Engineer: The target is nucleoid-associated protein J4F46_00670, possibly just one domain of it: MNRQKRRQAKRQQGKQQSQSQAQAHQPLAMLQKVQEELESLTVEGSAGGGVVKVVITGKQTVESVEIAPEAIEDLEMLQDLITAAVNDGLTKSQELASEKIGALTGGMNIPGLT

The starting antibody Fv, numbered sequentially along each chain, is: VH: EVQLVESGGGLVQPGGSLRLSCAASGFTVRSSITTWVRQAPGKGLEWIGYIYGRSGKEYYASWAKSRSTISRDTSKNTVYLQMGSLRAEDMAVYYCARIARDMFGLLDAWGQGTTVTVSS VL: AIRMTQSPSSFSASTGDRVTITCQASESIGNELSWYQQKPGKAPKLLIYYANRLQSGVPSRFSGSGSGTDFTLTISSLQPEDFATYYCAQIFSISSLEVVFGGGTKVEIK

Modelled complex:
Amino acid sequence: MNRQKRRQAKRQQGKQQSQSQAQAHQPLAMLQKVQEELESLTVEGSAGGGVVKVVITGKQTVESVEIAPEAIEDLEMLQDLITAAVNDGLTKSQELASEKIGALTGGMNIPGLT
Amino acid sequence: EVQLVESGGGLVQPGGSLRLSCAASGFTVRSSITTWVRQAPGKGLEWIGYIYGRSGKEYYASWAKSRSTISRDTSKNTVYLQMGSLRAEDMAVYYCARIARDMFGLLDAWGQGTTVTVSS
Amino acid sequence: AIRMTQSPSSFSASTGDRVTITCQASESIGNELSWYQQKPGKAPKLLIYYANRLQSGVPSRFSGSGSGTDFTLTISSLQPEDFATYYCAQIFSISSLEVVFGGGTKVEIK
Repeated sequence: MNRQKRRQAKRQQGKQQSQSQAQAHQPLAMLQKVQEELESLTVEGSAGGGVVKVVITGKQTVESVEIAPEAIEDLEMLQDLITAAVNDGLTKSQELASEKIGALTGGMNIPGLT
Repeated sequence: EVQLVESGGGLVQPGGSLRLSCAASGFTVRSSITTWVRQAPGKGLEWIGYIYGRSGKEYYASWAKSRSTISRDTSKNTVYLQMGSLRAEDMAVYYCARIARDMFGLLDAWGQGTTVTVSS
Repeated sequence: AIRMTQSPSSFSASTGDRVTITCQASESIGNELSWYQQKPGKAPKLLIYYANRLQSGVPSRFSGSGSGTDFTLTISSLQPEDFATYYCAQIFSISSLEVVFGGGTKVEIK
């Protein structure tokens, strides 16, 4: 079914019928809202008992990195701790996104969302 | 296939020393973190220390620091444990294991262990 | 240094039972806890990492939960091959540089 044609036809009918057009496009609007929500939601990845912490959005963007001062004494270990903290945060971010999208779709995968 | 094989166990006298080897295959010791863990008969797991293969930097449990040395030979793809001033409580199975670098703190591969017996 | 307390230290169970093992850290460790299985005469084997993530090849009847100080390993329907000793573990911060194991929980056949 062509959503653009149905949207165009309903738009010409006036404002009082905008709610019926919104219902016809409700799955797309809900997906957009979830995507916007994921941009503002965050998770925290950590490693070394919290020596390295990273904040990552539901869209897998790193917002911040926090490193305890004593961690800089061993560069090789610090690199491993940063890697581990980022990987933990990316996993949590993916789980958050899957949980939010899964709740919306009743457990069905939607191509291109994840 | 990732493998670690410990060797060098056997009977030792109190006050003596042990020298254990951990031969790795399927990965390089140079790019890895290798740890030693022991288990006394009927007891739990007890960490001894670990070594960064590239730098050779060593980290030890506080109880082990004064009498233990972990080293590696990257050309033989092997890690070693030496421990002196042995006592009856050092009788144990000694394991080597790999610490995952990308998820720090995980012991994702273990050897079969080598048994050290401390005589009376 | 962090202490890891497992309970119970041992118990008997039957095939098909739901089994719950707990691990308590003396201070918060976030989700940085792993679970290991050890059968008699064998080396430990990694089951679960980061509190609730299954290692590849581990059956789905194993699950982990918890964060902070309190963690649980659950076996939903115990199988004959699951009679073993289970250990929790954590590598603590750079300043402590310790790998800490719990005391173990032995699951015996009833």

Where does it sit?

Analyst: The site combines the target's S46 and A47 and the following glycine loop, G48 to G50, with a largely helical, acid-rich surface that includes D74, E76, M77, D80, L81 and D88. All structures and binding outcomes here come from computation, not measurement.

Engineer: Light-chain E32, in CDR-L1, hydrogen-bonds to target S46 and the backbone of A47 through G50. Is E32A predicted to improve on the starting design, our first reference?

Analyst: No, it is a large step backward. The variant has no reliably modelled pose, so its contacts are unknown. Alanine's side chain cannot hydrogen-bond, which probably removes an anchor on the loop.

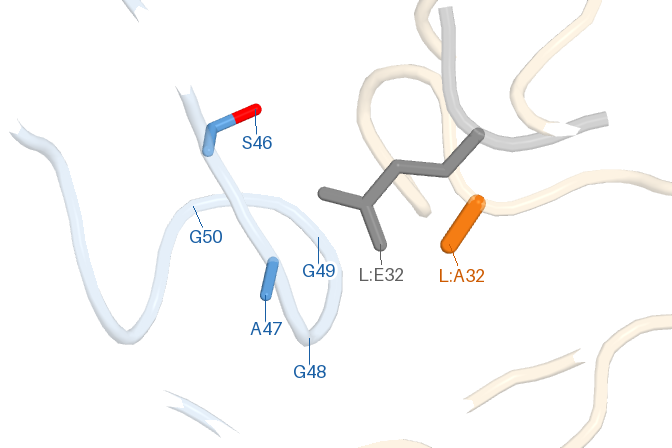
Light-chain E32A beside target S46 to G50, with the old side chain gray, the new one orange and target residues blue. The close-ups each come from a single predicted structure, whose polar contacts are dashed; the discussion ignores those that don't recur across predictions.

Engineer: Heavy-chain Y50, in CDR-H2, only grazes target M77. My budget covers only predicted gains in binding. Does Y50F qualify?

Analyst: It qualifies; predicted binding goes up, and this variant becomes the reference. Phenylalanine packs against M77. Removing the hydroxyl plausibly makes the ring a better neighbor for a nonpolar methionine.

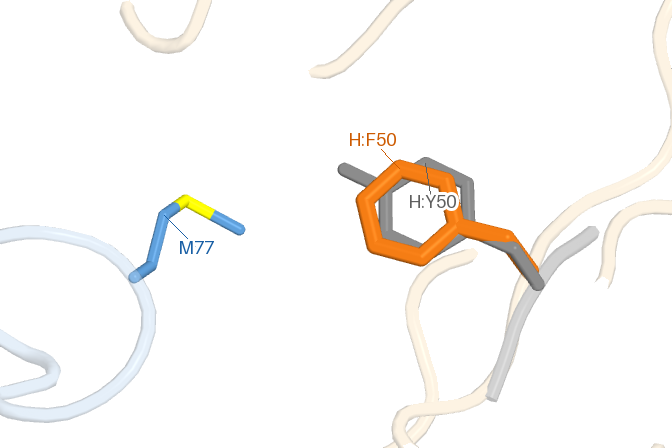
Heavy-chain Y50F with target M77.

Engineer: Heavy-chain Y52, also in CDR-H2, rests against target E76, M77 and D80 and hydrogen-bonds to D80. Is Y52Q expected to enhance or reduce affinity?

Analyst: It is expected to reduce it sharply. Glutamine keeps the hydrogen bond and the E76 contact but loses the packing against M77 and D80. The ring's broad surface seems to matter beyond its polar tip.

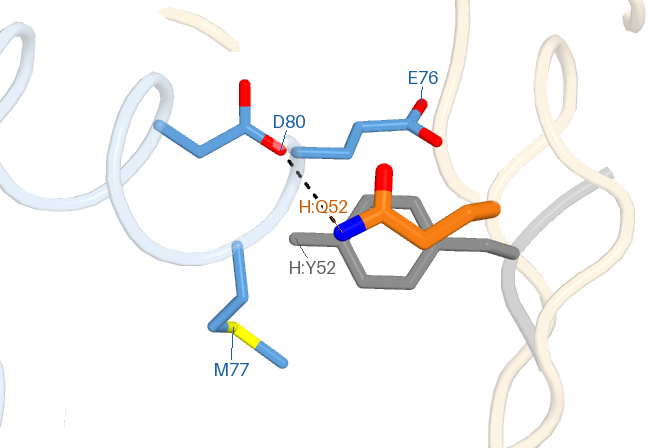
Heavy-chain Y52Q with target E76, M77 and D80.

Engineer: Light-chain Y50, in CDR-L2, hydrogen-bonds to the target's S46 backbone and lies against D88. Does Y50L strengthen or weaken the modelled complex?

Analyst: It weakens it. Leucine loses the hydrogen bond and hardly reaches D88. Light-chain R53 gains a salt bridge to target E95, but that apparently cannot replace a tyrosine spanning strand and helix.

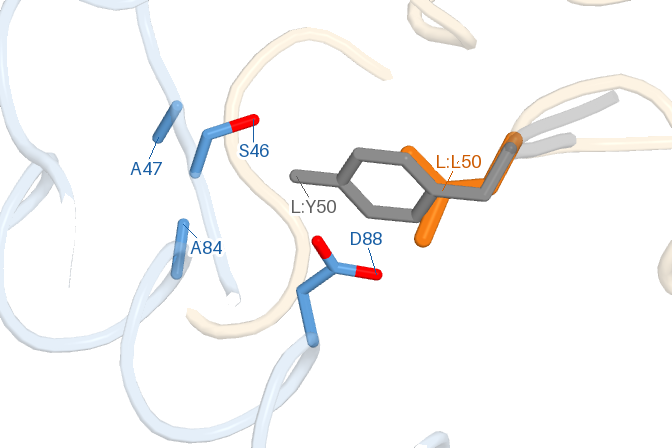
Light-chain Y50L with target S46, A47, A84 and D88.

Engineer: Light-chain S93, in CDR-L3, brushes target G48 and G49. Would S93A be predicted to bind less well than the reference?

Analyst: No, it is predicted to bind better, so the reference now carries heavy-chain Y50F + light-chain S93A. Alanine makes no lasting target contact. Heavy-chain Y59 gains packing on target D74, and light-chain I94 on A71, while heavy-chain R101 and M103 lose some. The effect may be indirect; the contacts do not settle it.

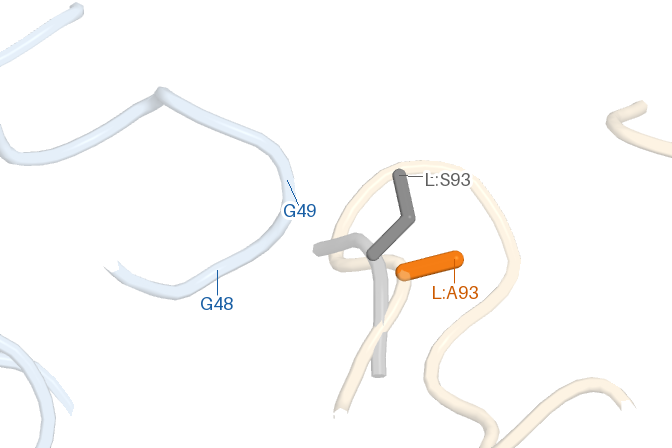
Light-chain S93A with target G48 and G49.

Engineer: Heavy-chain G105, in CDR-H3, has no consistent contact with the target. Is G105Q a predicted improvement?

Analyst: No, a major setback. Glutamine just reaches target A47 and G48, and light-chain F92 loses its backbone hydrogen bond to target G49. The added bulk may crowd the loop, or CDR-H3 may need a backbone shape that glycine allows.

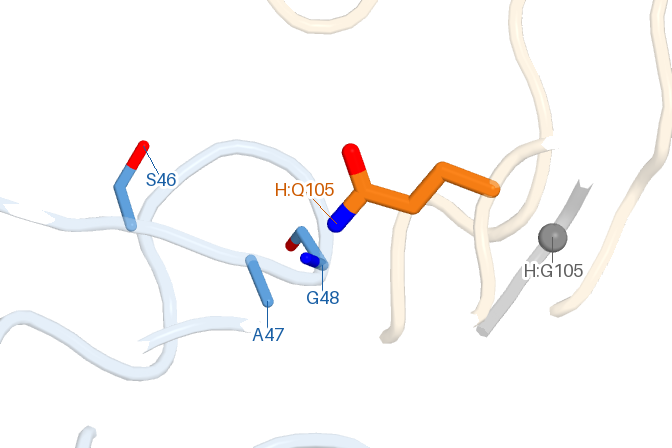
Heavy-chain G105Q with target S46, A47 and G48.

Engineer: Heavy-chain K57, in CDR-H2, packs against target D74 and forms a salt bridge with it. Does K57N earn a place in my budget?

Analyst: It doesn't; predicted binding goes down. Asparagine hydrogen-bonds to D74, but a short, neutral amide is probably a poorer partner for that acid than a long, positive lysine.

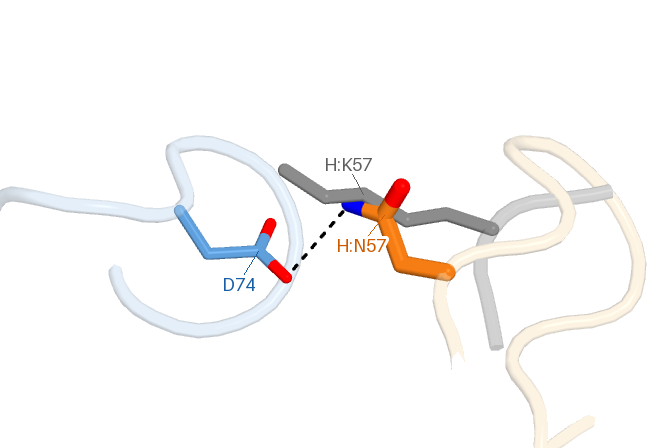
Heavy-chain K57N with target D74.

Engineer: Light-chain E32 still bonds to target S46 and the backbone of A47 through G50. Should we expect E32Q to raise or lower affinity?

Analyst: The prediction is a steep drop. Glutamine bonds to S46 and packs against A47, but the backbone bonds from A47 through G50 disappear. A carboxylate can accept hydrogen bonds from several backbone NH groups at once, which likely explains why neither glutamine nor alanine replaces it.

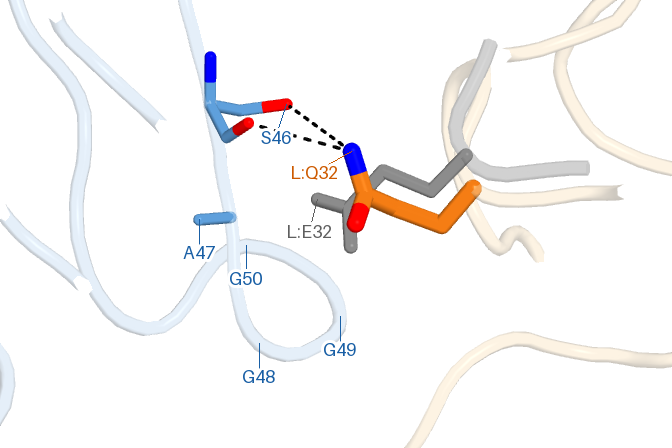
Light-chain E32Q with target S46 to G50.

Engineer: Light-chain I94, in CDR-L3, sits against target V51, E70 and A71. Does I94W make the predicted complex stronger or weaker?

Analyst: Neither, so the reference keeps isoleucine. Tryptophan retains those contacts and adds target G48. There seems to be room for a larger nonpolar group, with no clear reward for it.

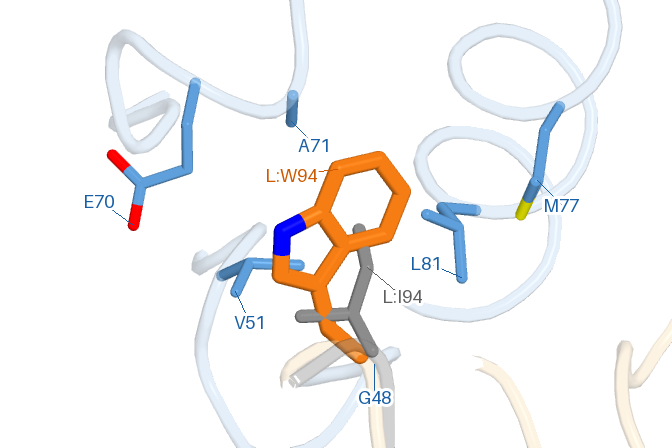
Light-chain I94W with target G48, V51, E70, A71, M77 and L81.

Engineer: Heavy-chain M103, in CDR-H3, lightly touches target A84, N87 and D88. Would M103L bind less well in the model?

Analyst: Yes, the model has it binding less well. Leucine skims only A84 and N87, and light-chain L97 loses its packing on target M77. Flexible methionine may fit better than branched leucine, though such faint contacts explain little.

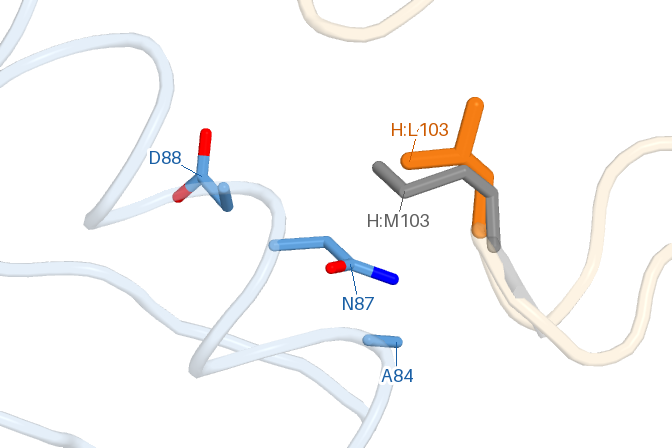
Heavy-chain M103L with target A84, N87 and D88.

Engineer: Next door, heavy-chain F104 packs against target M77, D80 and L81. Is F104Y predicted to beat the reference?

Analyst: No, it falls behind. Tyrosine keeps D80 and L81, but both it and light-chain L97 lose their packing with M77. A hydroxyl probably sits poorly in this largely nonpolar patch.

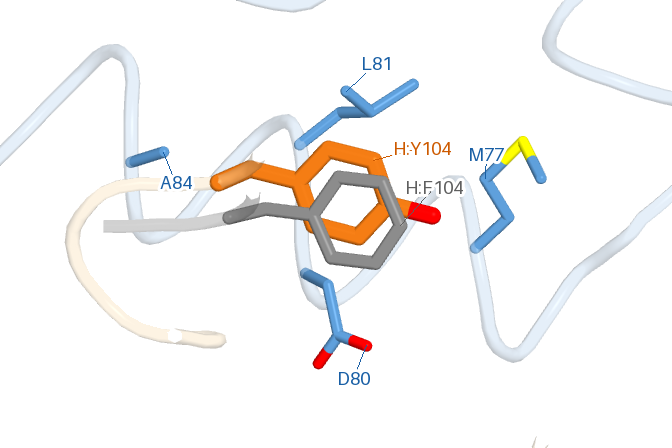
Heavy-chain F104Y with target M77, D80, L81 and A84.

Engineer: Light-chain L97, in CDR-L3, also leans on target M77. If I pay only for predicted gains, does L97F qualify?

Analyst: It doesn't; computed binding declines. Phenylalanine still meets M77, but light-chain E32 loses its hydrogen bond to the target's A47 backbone. The larger ring may nudge the interface out of position.

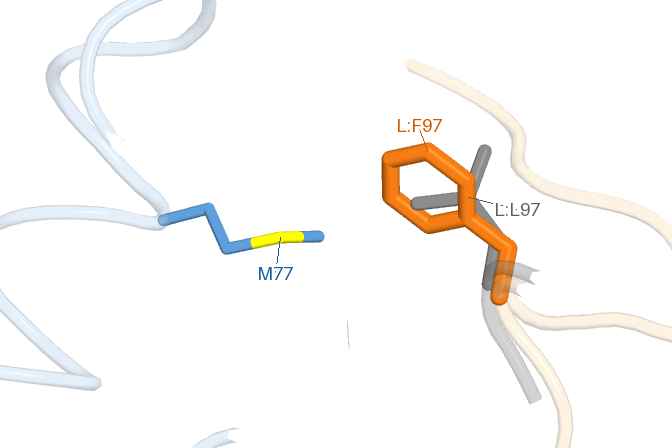
Light-chain L97F with target M77.

Engineer: Heavy-chain R101, in CDR-H3, forms a salt bridge with target D80. Is R101L expected to be affinity-enhancing or affinity-reducing?

Analyst: Expected to be strongly reducing. Leucine scarcely contacts D80, and heavy-chain D102 loses its backbone hydrogen bond to target N87. Removing the positive charge likely leaves D80 short of a partner and loosens this part of CDR-H3.

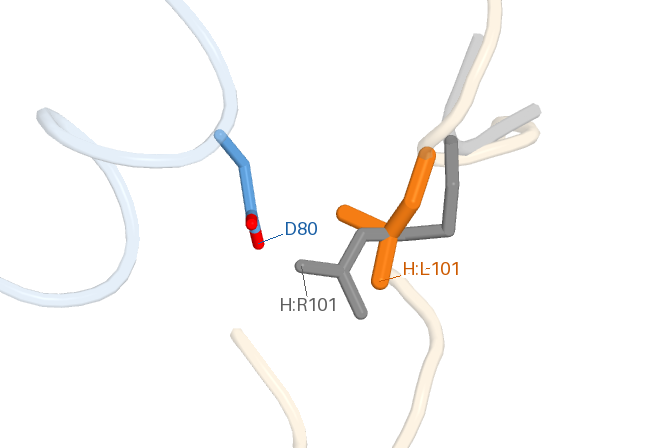
Heavy-chain R101L with target D80, the old binder laid onto the new pose.

Engineer: Light-chain Y50 still links the target's S46 backbone and D88. Does Y50N strengthen or weaken the modelled complex?

Analyst: It weakens it. Asparagine makes no bond to S46 and only grazes D88. With leucine also falling short, the position seems to need tyrosine's reach and hydroxyl together, beyond simple polarity or hydrophobicity.

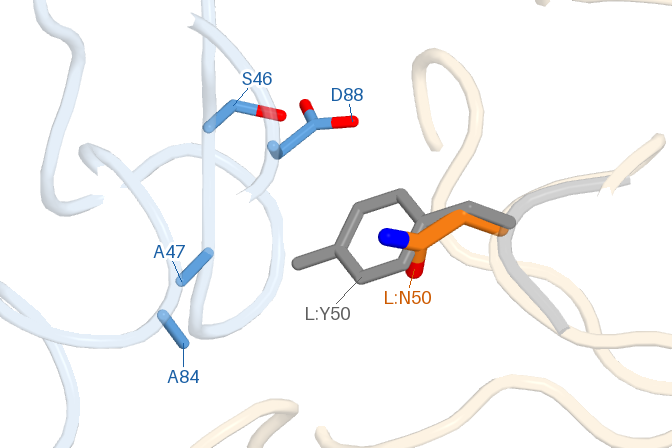
Light-chain Y50N with target S46, A47, A84 and D88.

Engineer: Heavy-chain D102, in CDR-H3, hydrogen-bonds to target N87 through its own backbone. Would D102G be predicted to bind less well?

Analyst: Yes, predicted binding is weaker. That bond survives, so it cannot explain the loss. Glycine may leave the loop too flexible.

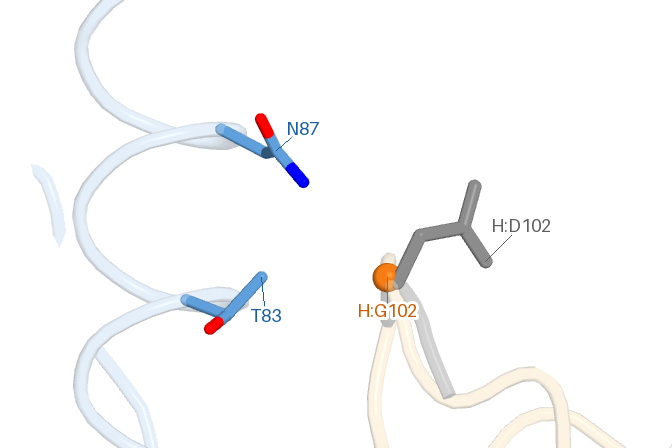
Heavy-chain D102G with target T83 and N87.

Engineer: Which design comes out best overall?

Analyst: Heavy-chain Y50F + light-chain S93A, with a confidently modelled interface and far better predicted binding than the start. Its sequence is: VH: EVQLVESGGGLVQPGGSLRLSCAASGFTVRSSITTWVRQAPGKGLEWIGFIYGRSGKEYYASWAKSRSTISRDTSKNTVYLQMGSLRAEDMAVYYCARIARDMFGLLDAWGQGTTVTVSS VL: AIRMTQSPSSFSASTGDRVTITCQASESIGNELSWYQQKPGKAPKLLIYYANRLQSGVPSRFSGSGSGTDFTLTISSLQPEDFATYYCAQIFAISSLEVVFGGGTKVEIK

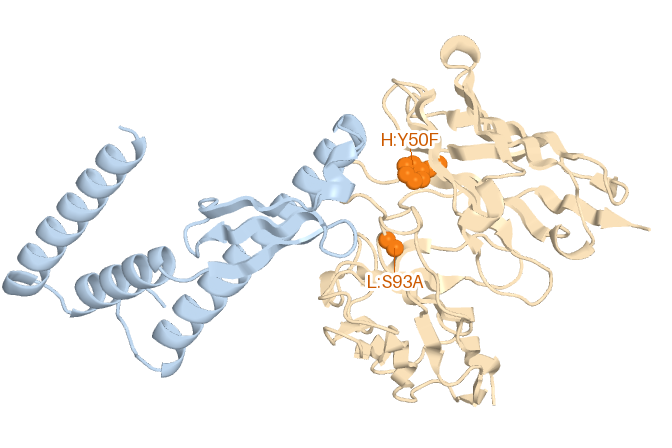
The final complex, with the target pale blue, the binder pale orange and side chains that differ from the start as orange spheres.

Engineer: What does this target want from a binder?

Analyst: The predictions favor a carboxylate at light-chain 32 for the target's glycine loop, and positive side chains at heavy-chain 101 and 57 for target D80 and D74. They favor tyrosines at heavy-chain 52 and light-chain 50, where packing and hydrogen bonding work together. Around target M77, they prefer nonpolar groups of fitting size: phenylalanine at heavy-chain 50 and 104, and leucine at light-chain 97.

Alanine is favored over serine at light-chain 93, while light-chain 94 accepts isoleucine or tryptophan. In CDR-H3, the predictions support keeping D102, M103 and G105 despite their sparse side-chain contacts. They argue against neutralizing the charged anchors, trading the two tyrosines for smaller residues, adding a hydroxyl at heavy-chain 104, or adding bulk at heavy-chain 105 or light-chain 97.